The target is the pentatricopeptide repeat-containing protein at5g66520, from lamiids.

Target sequence: MSHRCIITWNTMISGLAVNGLCDNFIKLFDNMCYEHLIKPNDVIFIAILSACAHGGLVEEGKIIFNRMVNEFGIEPRIEHYGCVVDILGRDGLLDKAIRFVGAMRLEPNAVIWATLLSVCRIYKNGICC

Starting nanobody, numbered sequentially along the chain: QVQLVESGGGLVQAGDSLRLSCAASGLTFSDYFMGWFRQAPGREREFVASISGRGYPFYGTDSVKGRFAISRDNAKNTMYLQMNSLKPEDTAVYYCAAVEEFYPGKPYQYWGQGTQVTVSS

Modelled complex:
């Protein structure tokens, strides 16, 4: 499959996720994988998870992260972890974000810690404030 | 204290249906992704299906799509796997598993003891 085909699918999927069209976004992802036989890589999952964070799509982000690991066997990288922290933080799920960071198998980077601090300031959670 | 108990396995003929159940205790069931895995003799454990806390299902291989249906009843703390059009290749021990949504550690935290499904030709 050409590089242009992956970019086109990535753009369409991300656009649907950002606009909160969750049923269409997941169907489009399945279409890419199983109708067009395009194997997703770690990069498309970064893009999809980032779009979920922007659109406030926590449930869809849970599904995508689980599928990446269990369906496609892709080990999470620091970028994937960062997207999940962003998803949880933007939706005000501070306790879940803290638990997620505490259970990471990789050392959190400065961006992840900054994201947690930003969430604490916005939502004024007693744990961080 | 978390317990997952599978039931509904057994011996059936090819083409038959079975419904597996997984009863969960010791956890807030709706906060967990639930999943089914299977292991045939001499083979590695494989992912069959999973279902999010709100009930969104997804499936492992193309061979199980359209034949297996995962569901959950959060009021009963129970997950189900409906298996239709069973084939001898479906013979395995089926395991129930649970993981907190957005858990970065292991894919699944808790496992049942398994239930045997045997499909004769």
């Amino acid at each position: 499959m050409s590089h242009r085909c992956i970019i086109t699918w990535n753009t369409m999927i991300s656009g649907l996720a950002v606009n909160g069209l969750c049923d269409n976004f997941i169907k489009l992802f399945d279409n890419m994988c199983y109708e067009h036989l395009i194997k997703p890589n770690d990069v498309i999952f970064i893009a999809i998870l980032s779009a979920c964070a922007h659109g406030g799509l926590v449930e869809e982000g849970k599904i995508i992260f689980n599928r990446m690991v269990n369906e496609f066997g892709i080990e999470p990288r620091i970028e994937h972890y960062g997207c999940v922290v962003d998803i949880l933080g933007r939706d005000g799920l501070l306790d879940k974000a803290i638990r997620f960071v505490g259970a990471m198998r990789l050392e959190p980077n400065a961006v992840i810690w900054a994201t947690l601090l930003s969430v604490c300031r916005i939502y004024k959670n007693g744990i961080c404030c | 204290q978390v317990q997952l108990v599978e039931s509904g396995g057994g011996l059936v003929q090819a083409g038959d249906s079975l419904r597996l159940s997984c009863a969960a205790s010791g956890l807030t069931f709706s906060d967990y992704f639930m999943g089914w895995f299977r292991q045939a003799p001499g083979r590695e454990r494989e992912f069959v299906a999973s279902i999010s806390g709100r009930g969104y299902p997804f499936y492992g291989t193309d061979s199980v799509k359209g034949r297996f249906a995962i569901s959950r009843d959060n009021a009963k703390n129970t997950m189900y796997l409906q298996m239709n059009s069973l084939k001898p290749e479906d013979t395995a021990v089926y395991y129930c598993a649970a993981v907190e949504e957005f858990y970065p550690g292991k894919p699944y935290q808790y496992w049942g003891q398994g239930t045997q499904v045997t499909v004769s030709s």

All structures and effects described here came from computation rather than experiment.

The first design combined E100Y and Y108L in CDR3 and was predicted to weaken binding relative to the starting nanobody, the initial reference. E100 had formed a salt bridge with the target's R99, and Y108 had rested against its N70. Tyrosine removed the charge for that pairing, and leucine offered a smaller, nonpolar surface to the asparagine. Either could have mattered, but the design had no reliable pose to inspect.

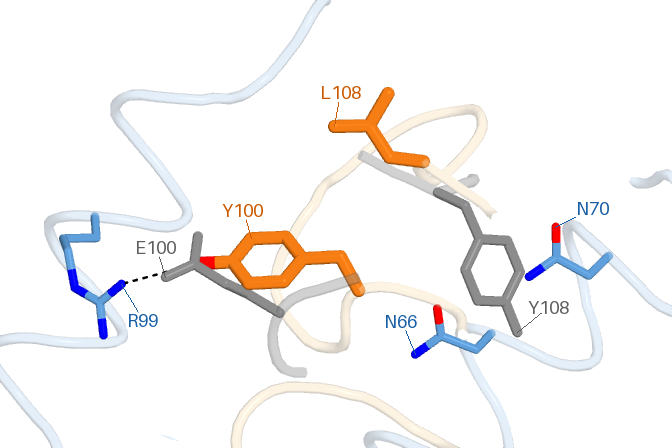
E100Y and Y108L with target N66, N70 and R99, showing old side chains in gray, new ones in orange and target residues in blue. Only one of the repeated predictions is pictured each time, with dashes for its possible hydrogen bonds; a bond that most other predictions lack is treated as absent in the text.

F33I in CDR1, together with S52R in CDR2, was predicted to diminish binding. In the reference, F33 lay across the target's helical residues K62, I63 and N66, while S52 also touched I63. No dependable pose emerged. Isoleucine may have covered this patch less well than a flat ring, or arginine may have been too long for the serine's place.

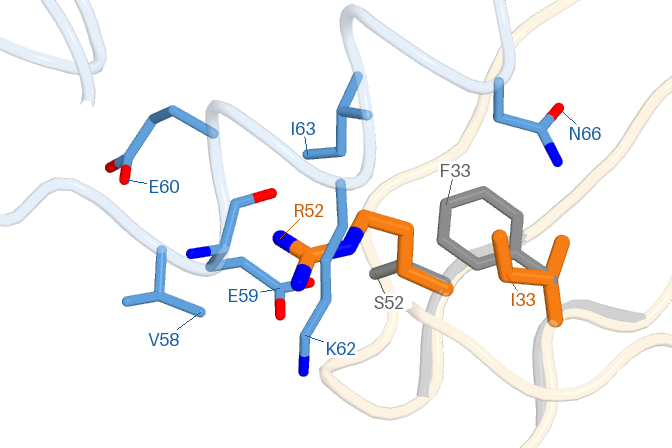
S52R and F33I, laid onto the reference pose, with target E59, K62, I63 and N66.

Weaker binding was predicted for F33Y with P107E. The first mutation added a hydroxyl to the ring lying on the target's K62, I63 and N66. The second put a charge where a CDR3 proline had met the target's hydrophobic V69, and it may also have loosened the loop. The pose was too uncertain to show what took the place of these contacts.

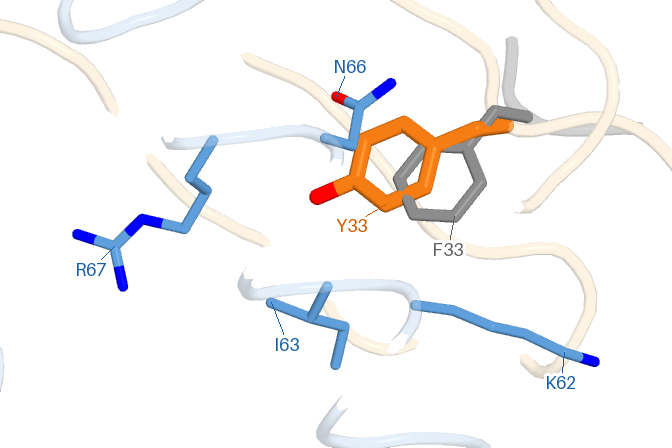
F33Y with target K62, I63, N66 and R67.

The CDR3 pair G105K and Y108F was also expected to weaken binding. The binder's G105 had only grazed the target's A103 and R105, so a lysine there could have brought two positive charges together. Phenylalanine kept the ring that had met the target's N70 but lacked its hydroxyl. Without a trustworthy pose, neither explanation could be checked.

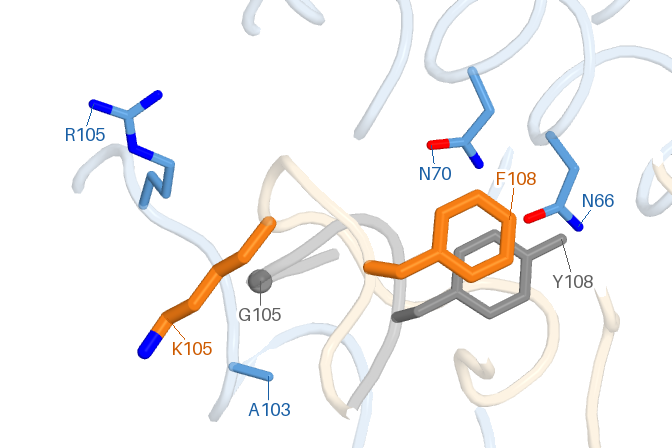
G105K and Y108F with target N66, N70, A103 and R105.

In CDR2, R54S and F58R together were predicted to diminish binding, and the model could not place this design with confidence. R54 had lain against the target's E59, and F58 against its R67. Serine gave up a long, positive side chain beside an acidic residue, while the new arginine replaced a ring next to another arginine. The pairing left each mutation's own effect unknown.

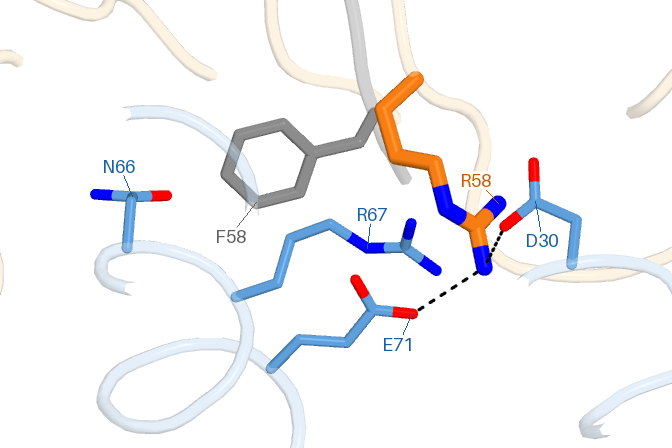
F58R with target D30, N66, R67 and E71.

F33Y returned alongside Y103E, a combination predicted to weaken binding. Y103 in CDR3 had made only glancing contact with the target's F65, but glutamate would be a poor match for that nonpolar ring. The added hydroxyl at binder position 33 was again a possible cause as well. No reliable pose was found, and the starting nanobody remained the reference.

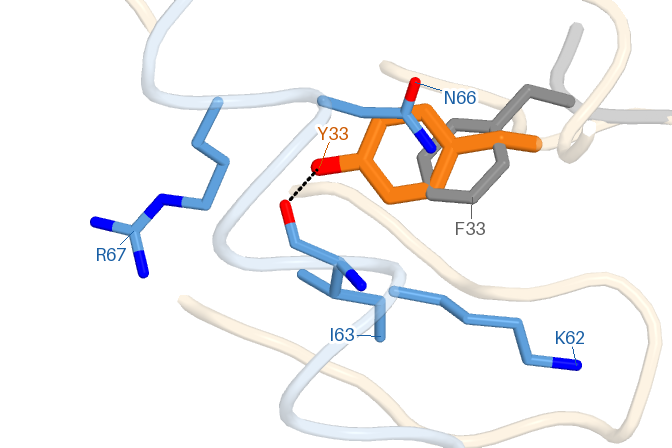
F33Y with target K62, I63, N66 and R67.

G105Y and K106R, neighbors in CDR3, were predicted to strengthen binding. Where glycine had hardly reached the target, Y105 leaned on the target's R105 and hydrogen-bonded to the backbone of its A103 and R105. K106 had held no steady contact, whereas R106 lay against the target's V69 and G73.

The rest of the loop adjusted too. The binder's E101 gained a salt bridge to the target's K96, P104 exchanged target F100 and A103 for F65, and F102 lost touch with target I87. Turning two little-used positions into contacts probably explained the gain, although the credit could not be divided. Both mutations were carried into the new reference.

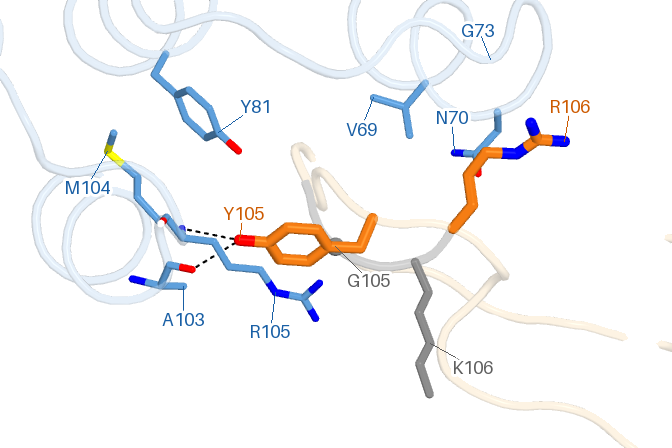
G105Y and K106R, with the old binder laid onto the new pose, beside target V69, G73, A103 and R105.

F102D with P104L was predicted to diminish binding sharply, leaving no credible pose. The binder's F102 had sat in a largely hydrophobic pocket formed by the target's G61, K62, F65, V84, L88 and F100, while P104 had met target F65 and Y81. Burying a small, charged aspartate in that pocket would be costly and seemed the likelier cause, though losing the proline could also have reshaped CDR3.

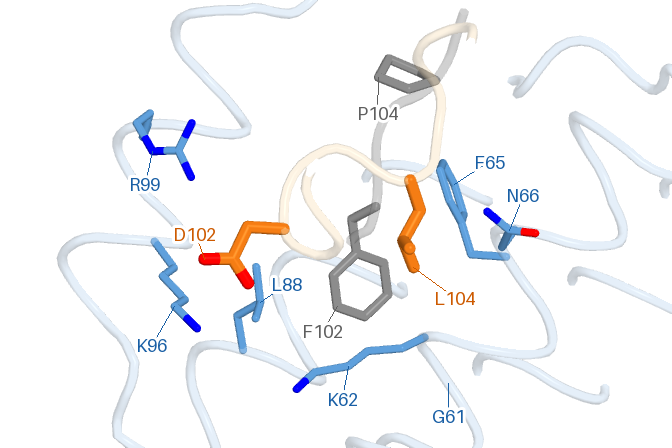
F102D and P104L, laid onto the reference pose, with target G61, K62, F65 and L88.

Stronger binding was predicted for Y56T in CDR2 combined with E101D in CDR3. Y56 had touched the target's I26 and I63. The smaller threonine gave up I26, kept I63 and added a hydrogen bond to the target's E59, suiting a spot where nonpolar and acidic residues adjoin. D101 preserved the packing and salt bridge with target K62 but lost the bridge to K96, which suggested that K62 was the more important partner. Neither mutation was tested alone, and this design became the reference.

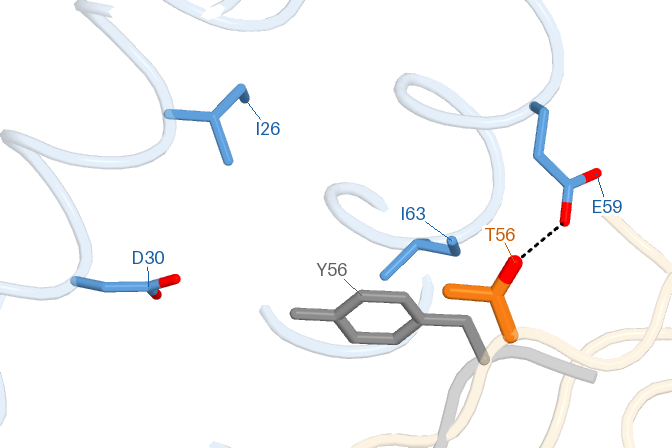
Y56T with target I26, D30, E59 and I63.

The design carrying Y59L and Y103W was expected to weaken binding greatly. The binder's Y59, in CDR2, had no lasting contact with the target, and Y103 only brushed target F65 and V69. Such sparse contacts did not explain the loss, and the new pose was unreliable. These tyrosines may have supported the shapes of their loops, or tryptophan may have been too bulky.

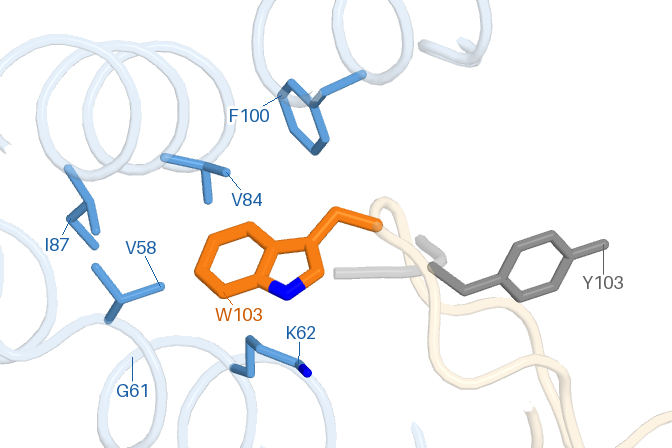
Y103W with target G61, K62, V84, I87 and F100.

R54K and T56S, both conservative CDR2 mutations, were predicted to diminish binding substantially. K54 still lay against the target's E59 and S56 still touched its I63, but the hydrogen bond from position 56 to E59 disappeared. In CDR3, P104 shifted from target F65 back toward F100 and A103. Threonine's methyl group or arginine's broad guanidinium may have helped seat the binder, though the modest contact changes did not fully account for so large a drop.

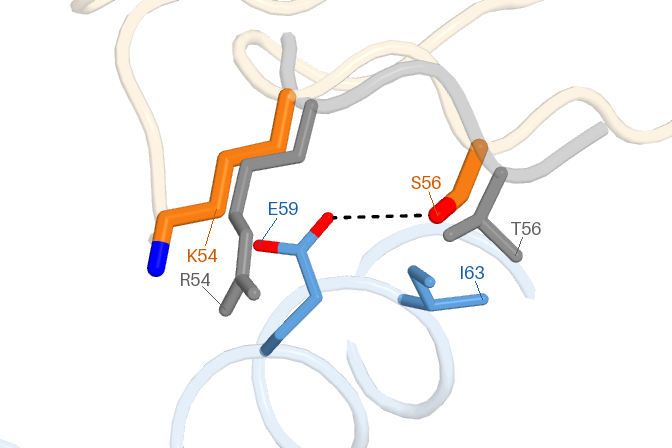
T56S and R54K with target E59 and I63.

On its own, R106V was predicted to weaken binding markedly. Valine retained the contact with the target's V69 but no longer reached G73. Elsewhere, T56 lost its hydrogen bond to target E59, P104 again traded target F65 for F100 and A103, and the binder's framework residue F47 met target N70. Arginine's reach thus appeared to help position the whole interface in a way that a short, branched side chain could not.

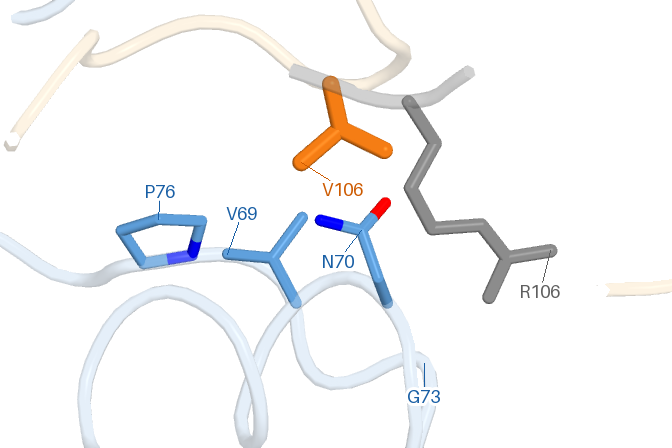
R106V with target V69, N70, G73 and P76.

Much weaker binding was also predicted for S50I with R106Y. S50 in CDR2 had only skimmed the target's N66, so isoleucine may have crowded that spot. A rigid tyrosine might likewise have failed to follow arginine's path along target V69 and G73. With no dependable pose, both remained inferences.

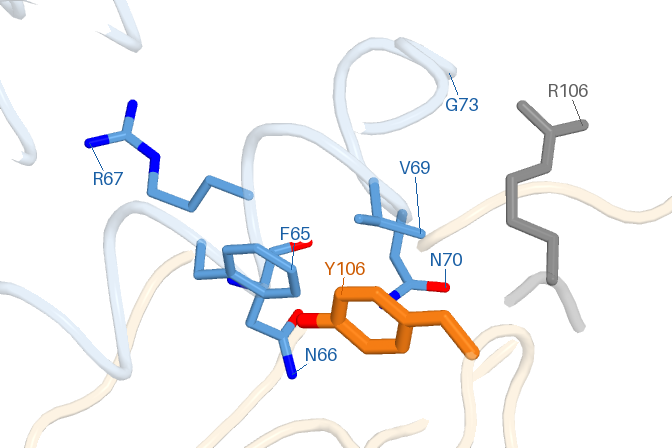
R106Y, laid onto the reference pose, with target N66, V69, N70 and G73.

Placing histidines in CDR1 and CDR2, through F33H and S52H, was predicted to diminish binding severely. In the current reference, S52 hydrogen-bonded to the target's E59, and F33 still covered its K62, I63 and N66. Histidine was more polar than the phenylalanine and much larger than the serine, so it could have disturbed either site. The model settled on no convincing pose.

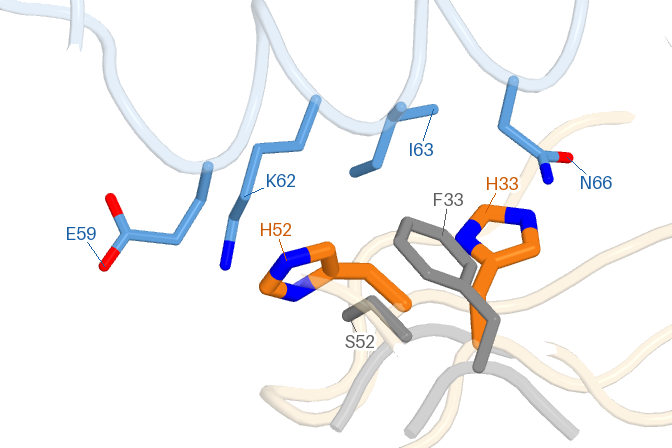
F33H and S52H with target E59, K62, I63 and N66.

F58R, this time alone, was predicted to boost binding. F58 had packed against the target's I63 and R67. Arginine left I63 but stayed on R67, and it added a hydrogen bond to target Y34 and a salt bridge to target E71. These polar contacts apparently outweighed both the nearby positive charge of R67 and the loss of the hydrogen bond between T56 and target E59.

The earlier predicted loss with this mutation may therefore have come from its partner, R54S, although the reference had also changed since then. R58 was kept in the new reference.

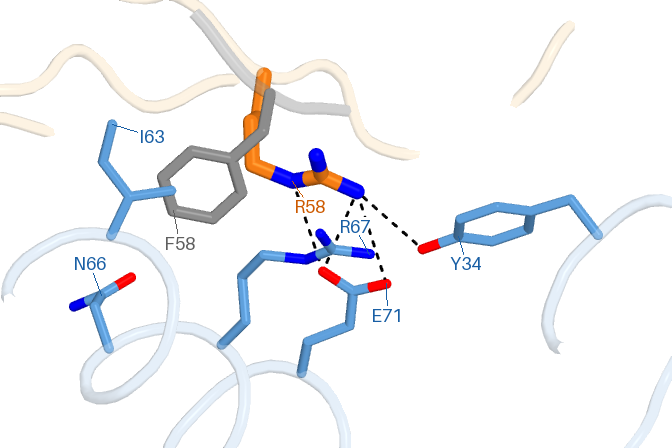
F58R with target Y34, I63, R67 and E71.

F33W and Y105Q together were expected to weaken binding considerably, and they gave no reliable pose. Tryptophan enlarged the ring that had fitted over the target's K62, I63 and N66. Glutamine removed the aromatic face of the binder's Y105, whose listed contact in this reference was packing against the target's R105. Crowding at one site or lost packing at the other could have been responsible.

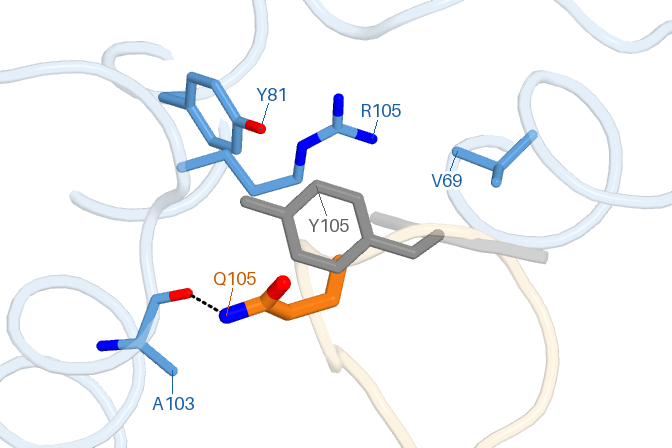
Y105Q with target V69, Y81, A103 and R105.

The single mutation Y105F was predicted to diminish binding steeply. Phenylalanine lay against the target's R105 just as tyrosine had, so the contacts did not explain the result. The only chemical difference was the hydroxyl. Y105 had hydrogen-bonded to the target backbone when first introduced, which hinted at a polar role, but that bond was not evident in this reference.

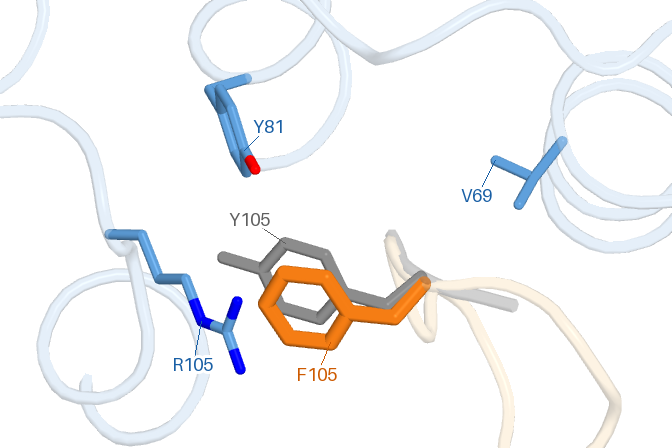
Y105F with target V69, Y81 and R105.

The best design overall carried Y56T, F58R, E101D, G105Y and K106R. It had a confidently modelled interface and was predicted to bind far more strongly than the starting nanobody.

Final sequence: QVQLVESGGGLVQAGDSLRLSCAASGLTFSDYFMGWFRQAPGREREFVASISGRGTPRYGTDSVKGRFAISRDNAKNTMYLQMNSLKPEDTAVYYCAAVEDFYPYRPYQYWGQGTQVTVSS

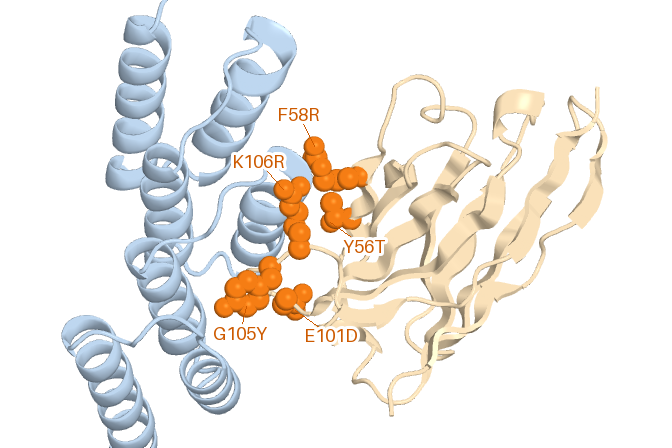
The final complex, with the target in pale blue, the binder in pale orange and the side chains that differ from the start as orange spheres.

The predictions favored a hydrophobic CDR3 core, with the binder's F102 in the pocket lined by target F65, V84, L88 and F100, and P104 against target F65, P76 and Y81. Around it they favored an acidic residue at binder position 101 for target K62, tyrosine at 105 against target R105, and a long arginine at 106 along target V69. In the final model, the binder's R106 and Y108 also touched target N70, and its D31 paired with target K96.

In CDR1 and CDR2, the preferred arrangement had F33 across target K62, I63 and N66, a small S52 and a positive R54 at target E59, T56 on target I63, and arginine at 58 reaching target Y34 and E71. The clearest evidence, from single mutations, supported R58 and argued against removing the hydroxyl of Y105 or shortening R106 to valine. Paired mutations suggested, less firmly, avoiding a charge at binder position 102, bulk at 50 or 52, and replacements for F33, R54 or Y103.